Mutating a minibinder against a C-deglycosylation enzyme subunit

The target is the beta subunit of a C-deglycosylation enzyme from Actinomycetes, or possibly one domain of it.

Target sequence: MFRERIIVDDSLAVTPDGYELAVRLPWYRALPVSAIEQLEVTLDGARAPDDAITFEVNGRARTLAEARGDWDDVWYVLDDALVRVAAPAPGPAGGTHELQVVLGVRIPYLPVAGKPLLMTERCTKTMPAKETAA

Starting binder, a 66-residue minibinder: SKERRKEILEHYLMLDLLFESFKKMVKKLKKEAKDDGDKEEIEKAYKKLKKDYKERKKEYEKLLKQ

The two are predicted to dock like this:
């Protein structure tokens, strides 16, 4: 139930370079963007390469590698992160497509064995792909 | 706005489910801990997080009353 919030309903859209979707943080409070350790996106069984994925919070679009070490930029739980994937657009027109997101976040105030606890959640949803506005 | 309030309400209603899932994870971590010192460390961290969680839940309740 709660992990179903990770993928925002009906957010899958075709872009010039591939596709995009909206993602929400599945936690009770905000976390810094550097706490995101995993962000995996799979569309219709095709997993996107990690370097093809950017996420945008607070107007800044970055890969996880680019956001690493930025403890000042914060992802708020009620804000959507716009996730863009530079990969082939969704397959044949018509019908719905299957999205899967795996989101792993480190909880900085809950150390276990000397490391912040890694919480990993998975969400799978089906939805139509829409066009982005020109 | 009504749309913002709806989002807050939906998140608030799911907080108990989130925290129950988290409690199960803490139980597993304690069961897998190598010794009583590690179990105590996990328990301390859980208690601090539980207090913080309760405070955040109250903040949601205040927002929903406005």

All structures and changes in binding described here are computational predictions, unconfirmed by measurement.

What does H11S/D52W do to the starting binder? The variant scores below it, so the start remains the reference, the best design so far. His11, on the binder's first helix, lies against the target's Phe2, Arg5, Tyr28, Val77 and Leu78 and hydrogen-bonds to its Trp27 backbone. Asp52, on the second helix, bonds to the target's Tyr28 and Arg29. Serine is much smaller and tryptophan has no charge, so either could hurt, but the variant cannot be reliably placed on the target.

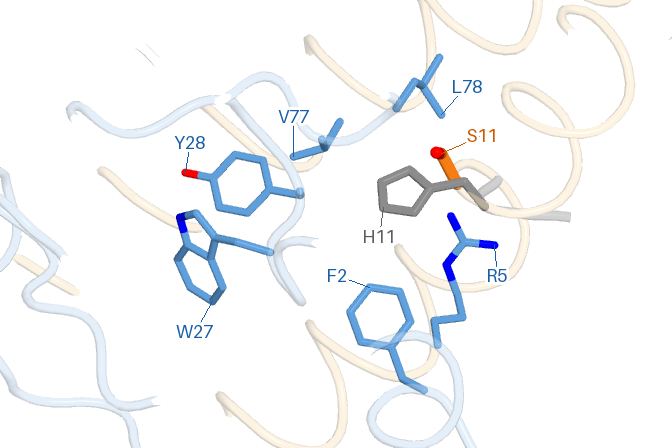
H11S, with the variant laid onto the earlier design's pose, near the target's Phe2, Trp27 and Tyr28; the old side chain is gray, the new one orange and target residues blue. Only one of the repeated predictions is pictured each time, with dashes for its possible hydrogen bonds; a bond that most other predictions lack is treated as absent in the text.

How does R4N/E10L fare? The modelled interface deteriorates. In the reference, the binder's Arg4 leans on the target's Leu78, and its Glu10 grazes the target's Arg5. Shortening one and removing the other's charge may weaken this end of the first helix, though the variant's position is too uncertain to tell.

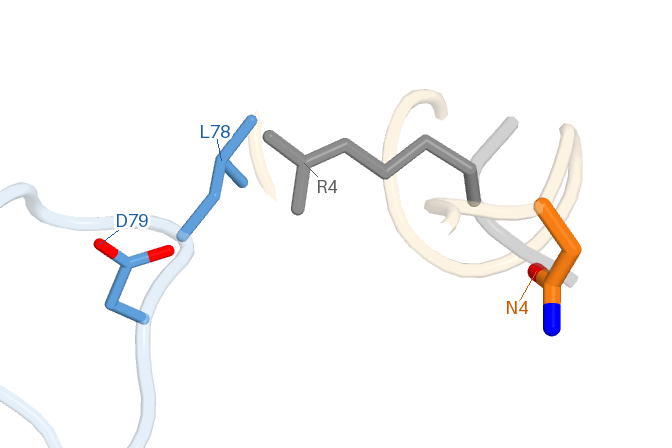
R4N beside the target's Leu78 and Asp79.

What about R4E/E7K, which reverses both charges? It scores about level with the reference, which stays. Glu4 gives up Arg4's contact with the target's Leu78, while Lys7 only brushes that leucine and loses Glu7's salt bridge to the target's Arg24. Neither old contact appears essential.

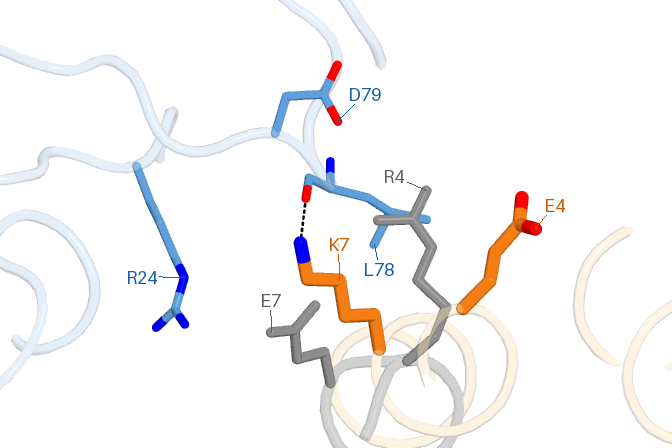
E7K and R4E with the target's Arg24, Leu78 and Asp79.

What happens with S21H/D38E? The modelled interface improves, and this variant becomes the reference. Midway along the first helix, Ser21 makes no lasting contact, whereas His21 reaches the target's Phe2 and Glu121 and hydrogen-bonds to its Arg3 and Glu121. The binder's Leu18 also gains the target's Pro26. Glu38 merely skims the target's Ala113, where Asp38 held nothing. A ring able to both pack and hydrogen-bond plausibly suits this mixed patch, although the mutations are not tested separately.

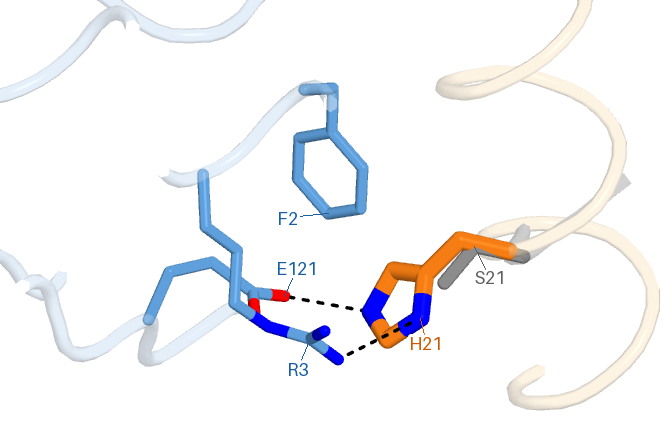
S21H with the target's Phe2, Arg3 and Glu121.

Where does L15Y/F22L land? Far below the reference. The binder's Leu15 rests on the target's Tyr28, and its Phe22 on the target's Trp27 and Leu110. Tyrosine could crowd the first spot and leucine could underfill the second, but no dependable model of the complex emerges to check this.

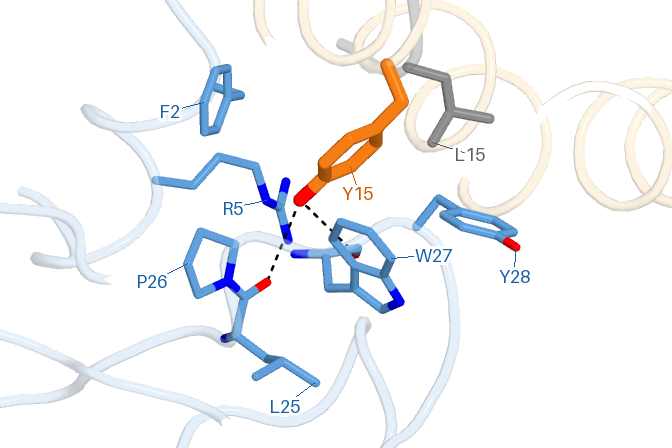
L15Y among target residues including Pro26, Trp27 and Tyr28.

What is the effect of I8F/Y46M? The modelled interface deteriorates. Phe8 sits more fully against the target's Leu78 than Ile8 does, while Met46 loses Tyr46's faint touch on the target's Leu110. Elsewhere, the binder's Leu18, Ala45 and Leu49 part from the target's Pro26, Leu110 and Tyr109, respectively. Those losses may outweigh the added packing.

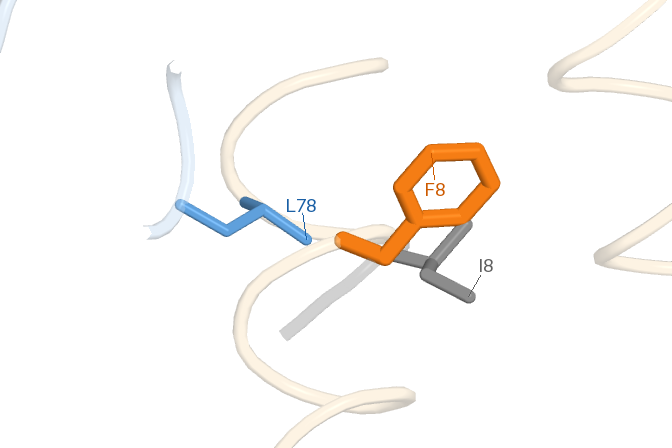
I8F beside the target's Leu78.

How does M14R/F22W compare? It scores far below the reference. The binder's Met14 lies against the target's Phe2 and Arg5, so arginine would bring like charges together. Tryptophan would add bulk where the binder's Phe22 meets the target's Trp27 and Leu110. Both explanations are tentative, since the variant finds no convincing placement.

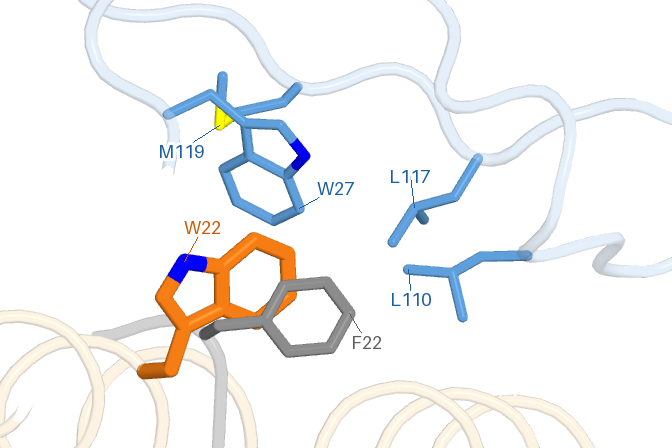
F22W with the target's Trp27, Leu110, Leu117 and Met119.

What follows from L18A/L29Y? The variant scores below the reference. Ala18 keeps Leu18's contacts with the target's Phe2, Trp27 and Tyr28 but misses its Pro26. Tyr29 stays on the target's Leu117, trading Leu29's contact with Val112 for a hydrogen bond to the target's Leu118 backbone. The binder's His11 also loses several contacts. The new bonding seems a poor substitute for the lost packing.

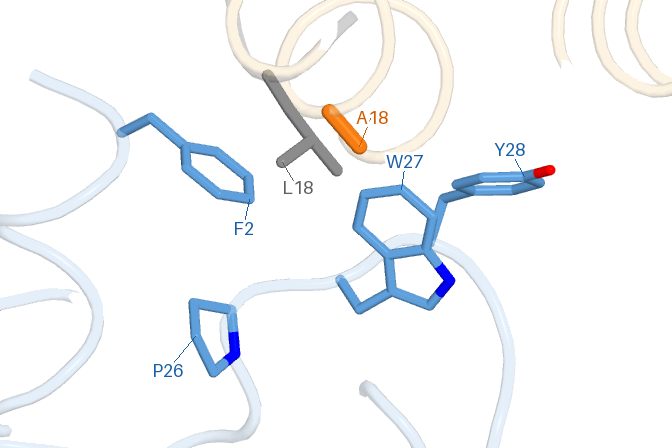
L18A with the target's Phe2, Pro26, Trp27 and Tyr28.

And L49K/R56F, both on the second helix? The modelled interface deteriorates sharply. The binder's Leu49 nestles against the target's Trp27, Tyr28 and Tyr109, and its Arg56 against that same Tyr28. Burying a lysine among aromatic rings would probably be costly, but the variant's placement is unresolved, and Phe56 may share the blame.

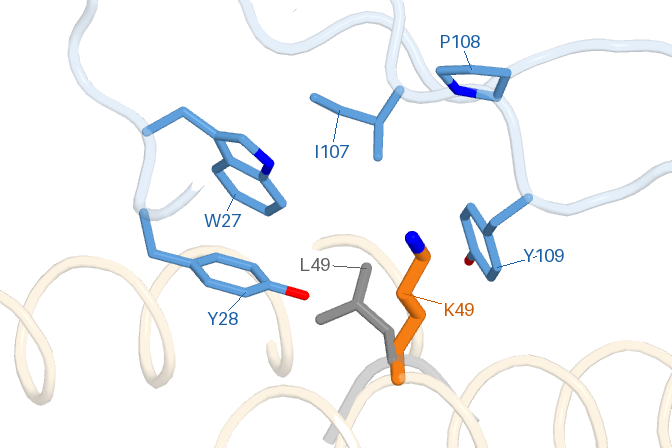
L49K among target residues including Trp27, Tyr28 and Tyr109.

What does L18Y/Y46G bring? A score below the reference. Tyr18 meets the same target residues as Leu18, and Gly46 drops Tyr46's light contact with the target's Leu110. The binder's His11 and His21 lose their hydrogen bonds to the target's Trp27 backbone and Arg3, respectively. The larger ring may shift the first helix, or glycine may loosen the second.

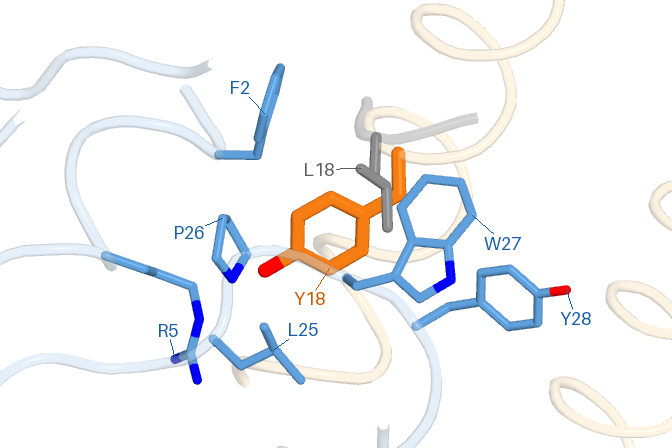
L18Y among target residues including Phe2, Pro26, Trp27 and Tyr28.

How does the binder respond to L18N/E38N? The modelled interface deteriorates. Asn18 retains the target's Phe2 but loses Leu18's contacts with Pro26, Trp27 and Tyr28, and the binder's Leu15 leaves Tyr28 too. Asn38 skims the target's Ala113 just as Glu38 does. A polar amide likely suits the hydrophobic patch around position 18 poorly.

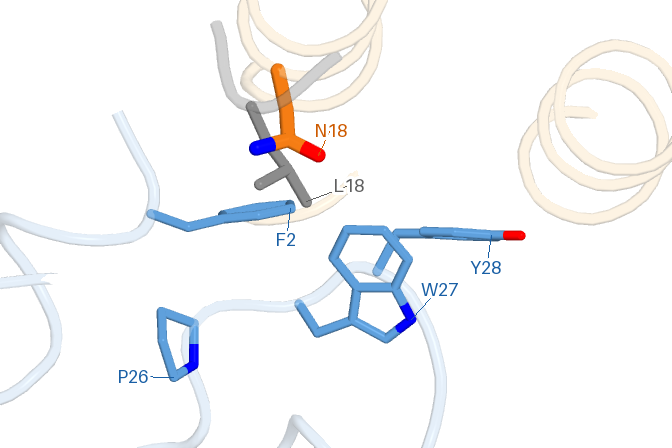
L18N with the target's Phe2, Pro26, Trp27 and Tyr28.

What comes of E7K/Y60L? It scores far above the reference and takes its place. Lys7, like Glu7 in the outgoing reference, only brushes the target's Leu78, and Leu60 gives up Tyr60's slight contact with the target's Val77. Elsewhere, the binder's Glu10 gains a salt bridge to the target's Arg5, and its Asp52 and Arg56 settle against the target's Arg29, while its His11 loses the target's Arg5 and Trp27. The mutated residues' own contacts do not explain so large a gain, and E7K earlier left the outcome unchanged when paired with R4E.

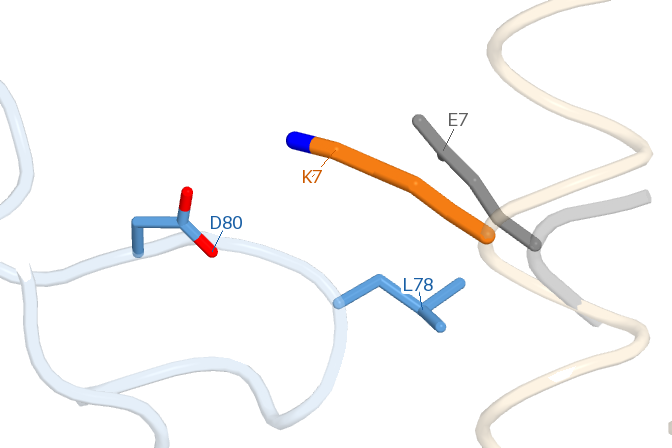
E7K near the target's Leu78 and Asp80.

How does I8E/L18M turn out? The modelled interface deteriorates greatly. Yet Glu8 grazes the target's Leu78 as Ile8 does, and Met18 keeps all of Leu18's partners. The visible loss is a distant salt bridge between the binder's Glu59 and the target's Arg29. A charge beside leucine, or methionine's flexibility, might matter, but the contacts leave the size of the drop unexplained.

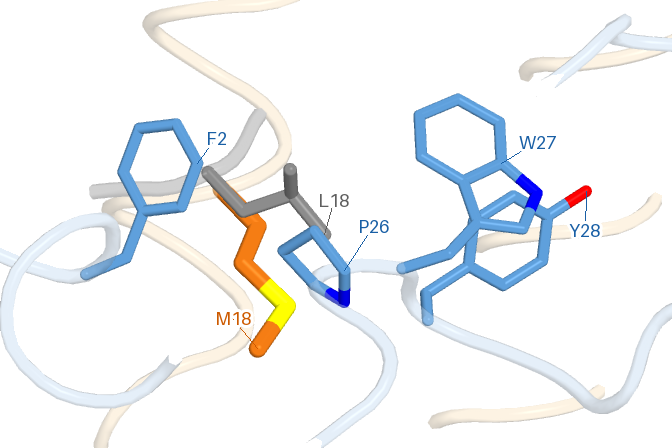
L18M with the target's Phe2, Pro26, Trp27 and Tyr28.

What changes with E41D/D52E? The variant falls far below the reference. Asp41 hydrogen-bonds to the target's Ala113 backbone, where Glu41 had no lasting partner. Glu52 keeps Asp52's salt bridge to the target's Arg29, but its hydrogen bond moves from the target's Tyr28 to Tyr109. The binder's Leu18, Phe22 and Leu29 lose the target's Pro26, Trp27 and Val112, respectively. The longer acid may nudge the binder out of its hydrophobic fit.

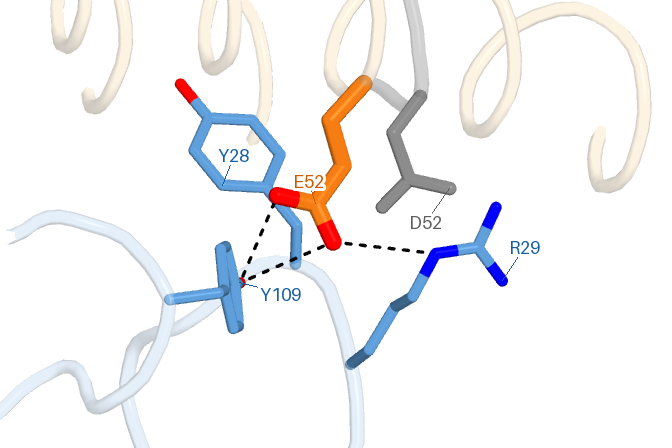
D52E with the target's Tyr28, Arg29 and Tyr109.

And when the pair is M14Y/E41D? It scores below the reference. Tyr14 keeps Met14's contact with the target's Arg5 but loses its Phe2, and this time Asp41 holds nothing. The binder's His21 also loses its bond to the target's Arg3, and its Met25 leaves the target's Leu117. Methionine may fit beside Phe2 more easily than a rigid ring.

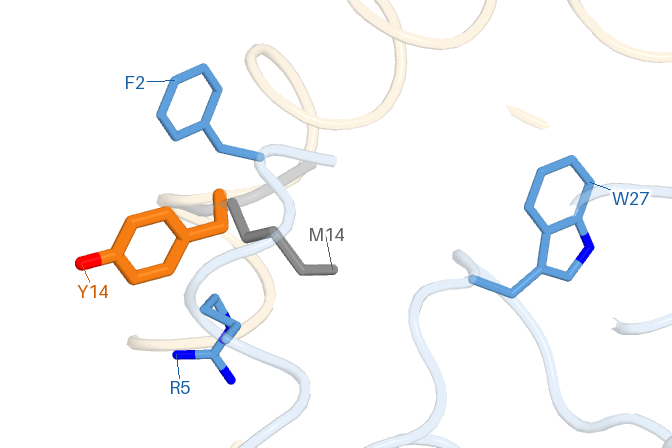
M14Y with the target's Phe2, Arg5 and Trp27.

What does K48I/L49M do? The modelled interface deteriorates by a wide margin. Ile48 reaches the target's Leu110, which Lys48 does not hold, and Met49 adds that leucine to Leu49's partners, Trp27 and Tyr28. However, the binder's Leu18 loses the target's Pro26, and its Leu29 loses the target's Val112 and Leu117. Extra packing on the second helix may come at the first helix's expense.

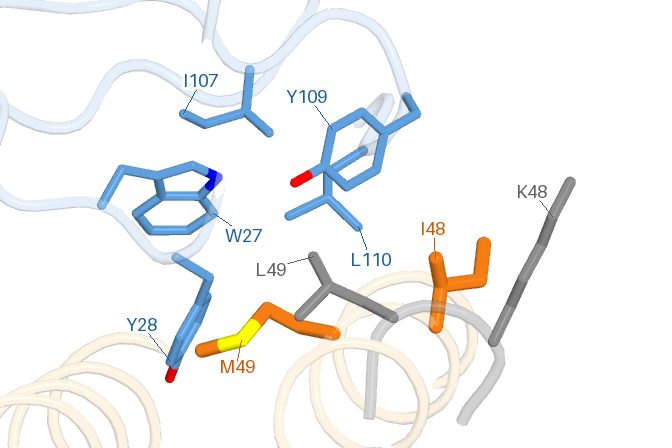
L49M and K48I among target residues including Trp27, Tyr28 and Leu110.

Where does H11V/I42L stand? Below the reference. His11 lies against the target's Tyr28, Val77 and Leu78, whereas Val11 only skims the latter pair and Arg5. Leu42 trades Ile42's faint touch on the target's Leu110 for contact with its Val112, while the binder's Leu29 loses that valine and the target's Leu117. Valine, like serine earlier, is probably too short for position 11.

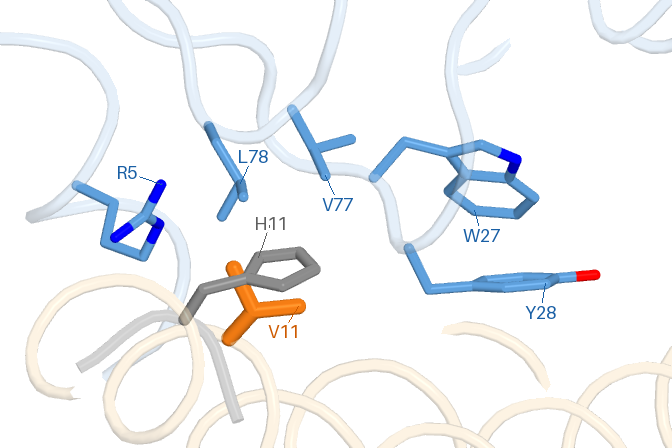
H11V among target residues including Tyr28, Val77 and Leu78.

What is the result of H11P/R56I? It scores far below the reference. Of His11's partners, Pro11 keeps only a trace of the target's Leu78, and proline tends to disrupt helices. Ile56 stays against the target's Tyr28 and Arg29 and removes the like-charge pairing with the latter, but it loses Arg56's hydrogen bond to the Tyr28 backbone. Either mutation could be responsible.

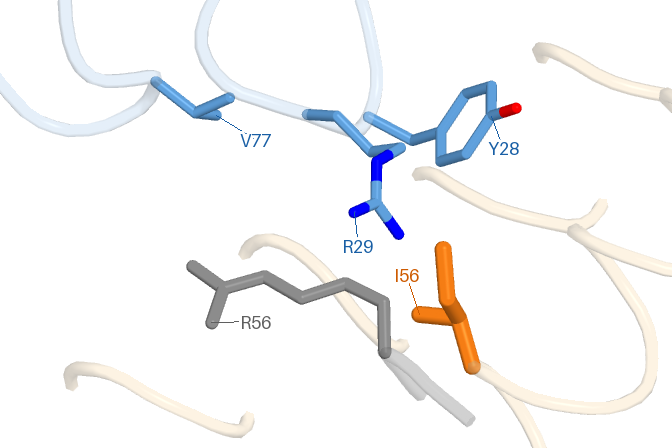
R56I with the target's Tyr28, Arg29 and Val77.

Which design is best overall? The one carrying E7K/S21H/D38E/Y60L, which scores far above the start and has a confidently predicted interface.

Final binder: SKERRKKILEHYLMLDLLFEHFKKMVKKLKKEAKDDGEKEEIEKAYKKLKKDYKERKKELEKLLKQ

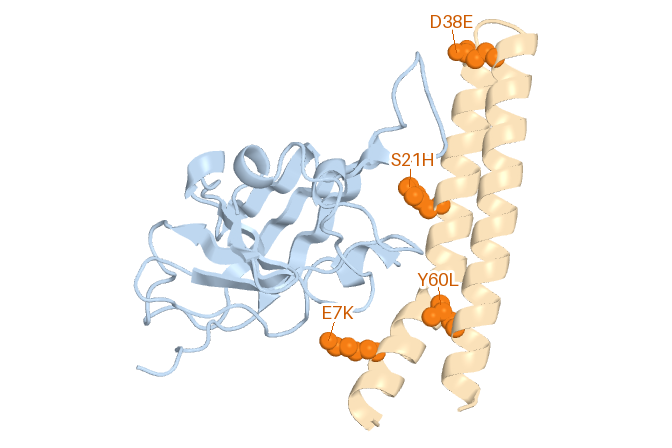
The whole final complex, with the target pale blue, the binder pale orange and side chains that differ from the start as orange spheres.

What does this target want from a binder? The predictions favor hydrophobic cover for its Phe2, Trp27 and Tyr28, supplied by the binder's Met14, Leu15, Leu18, Phe22, Leu49 and Tyr53. The binder's Met25, Leu29 and Ala45 extend that cover across the target's Leu110, Val112, Leu117 and Met119. Around it, they favor histidine at binder position 11 for packing and at 21 for hydrogen bonds to the target's Arg3 and Glu121. The binder's Glu10 pairs with the target's Arg5, its Asp52 and Glu59 pair with the target's Arg29, and its Asp52 and Arg56 hydrogen-bond to the target's Tyr28.

Because mutations come in pairs, advice on single positions remains an inference. The predictions disfavor shrinking the binder's His11, replacing its Leu18, resizing its Phe22 or Asp52, and putting positive charge at positions 14 or 49. They also caution against adding peripheral contacts when the central hydrophobic packing loosens in exchange.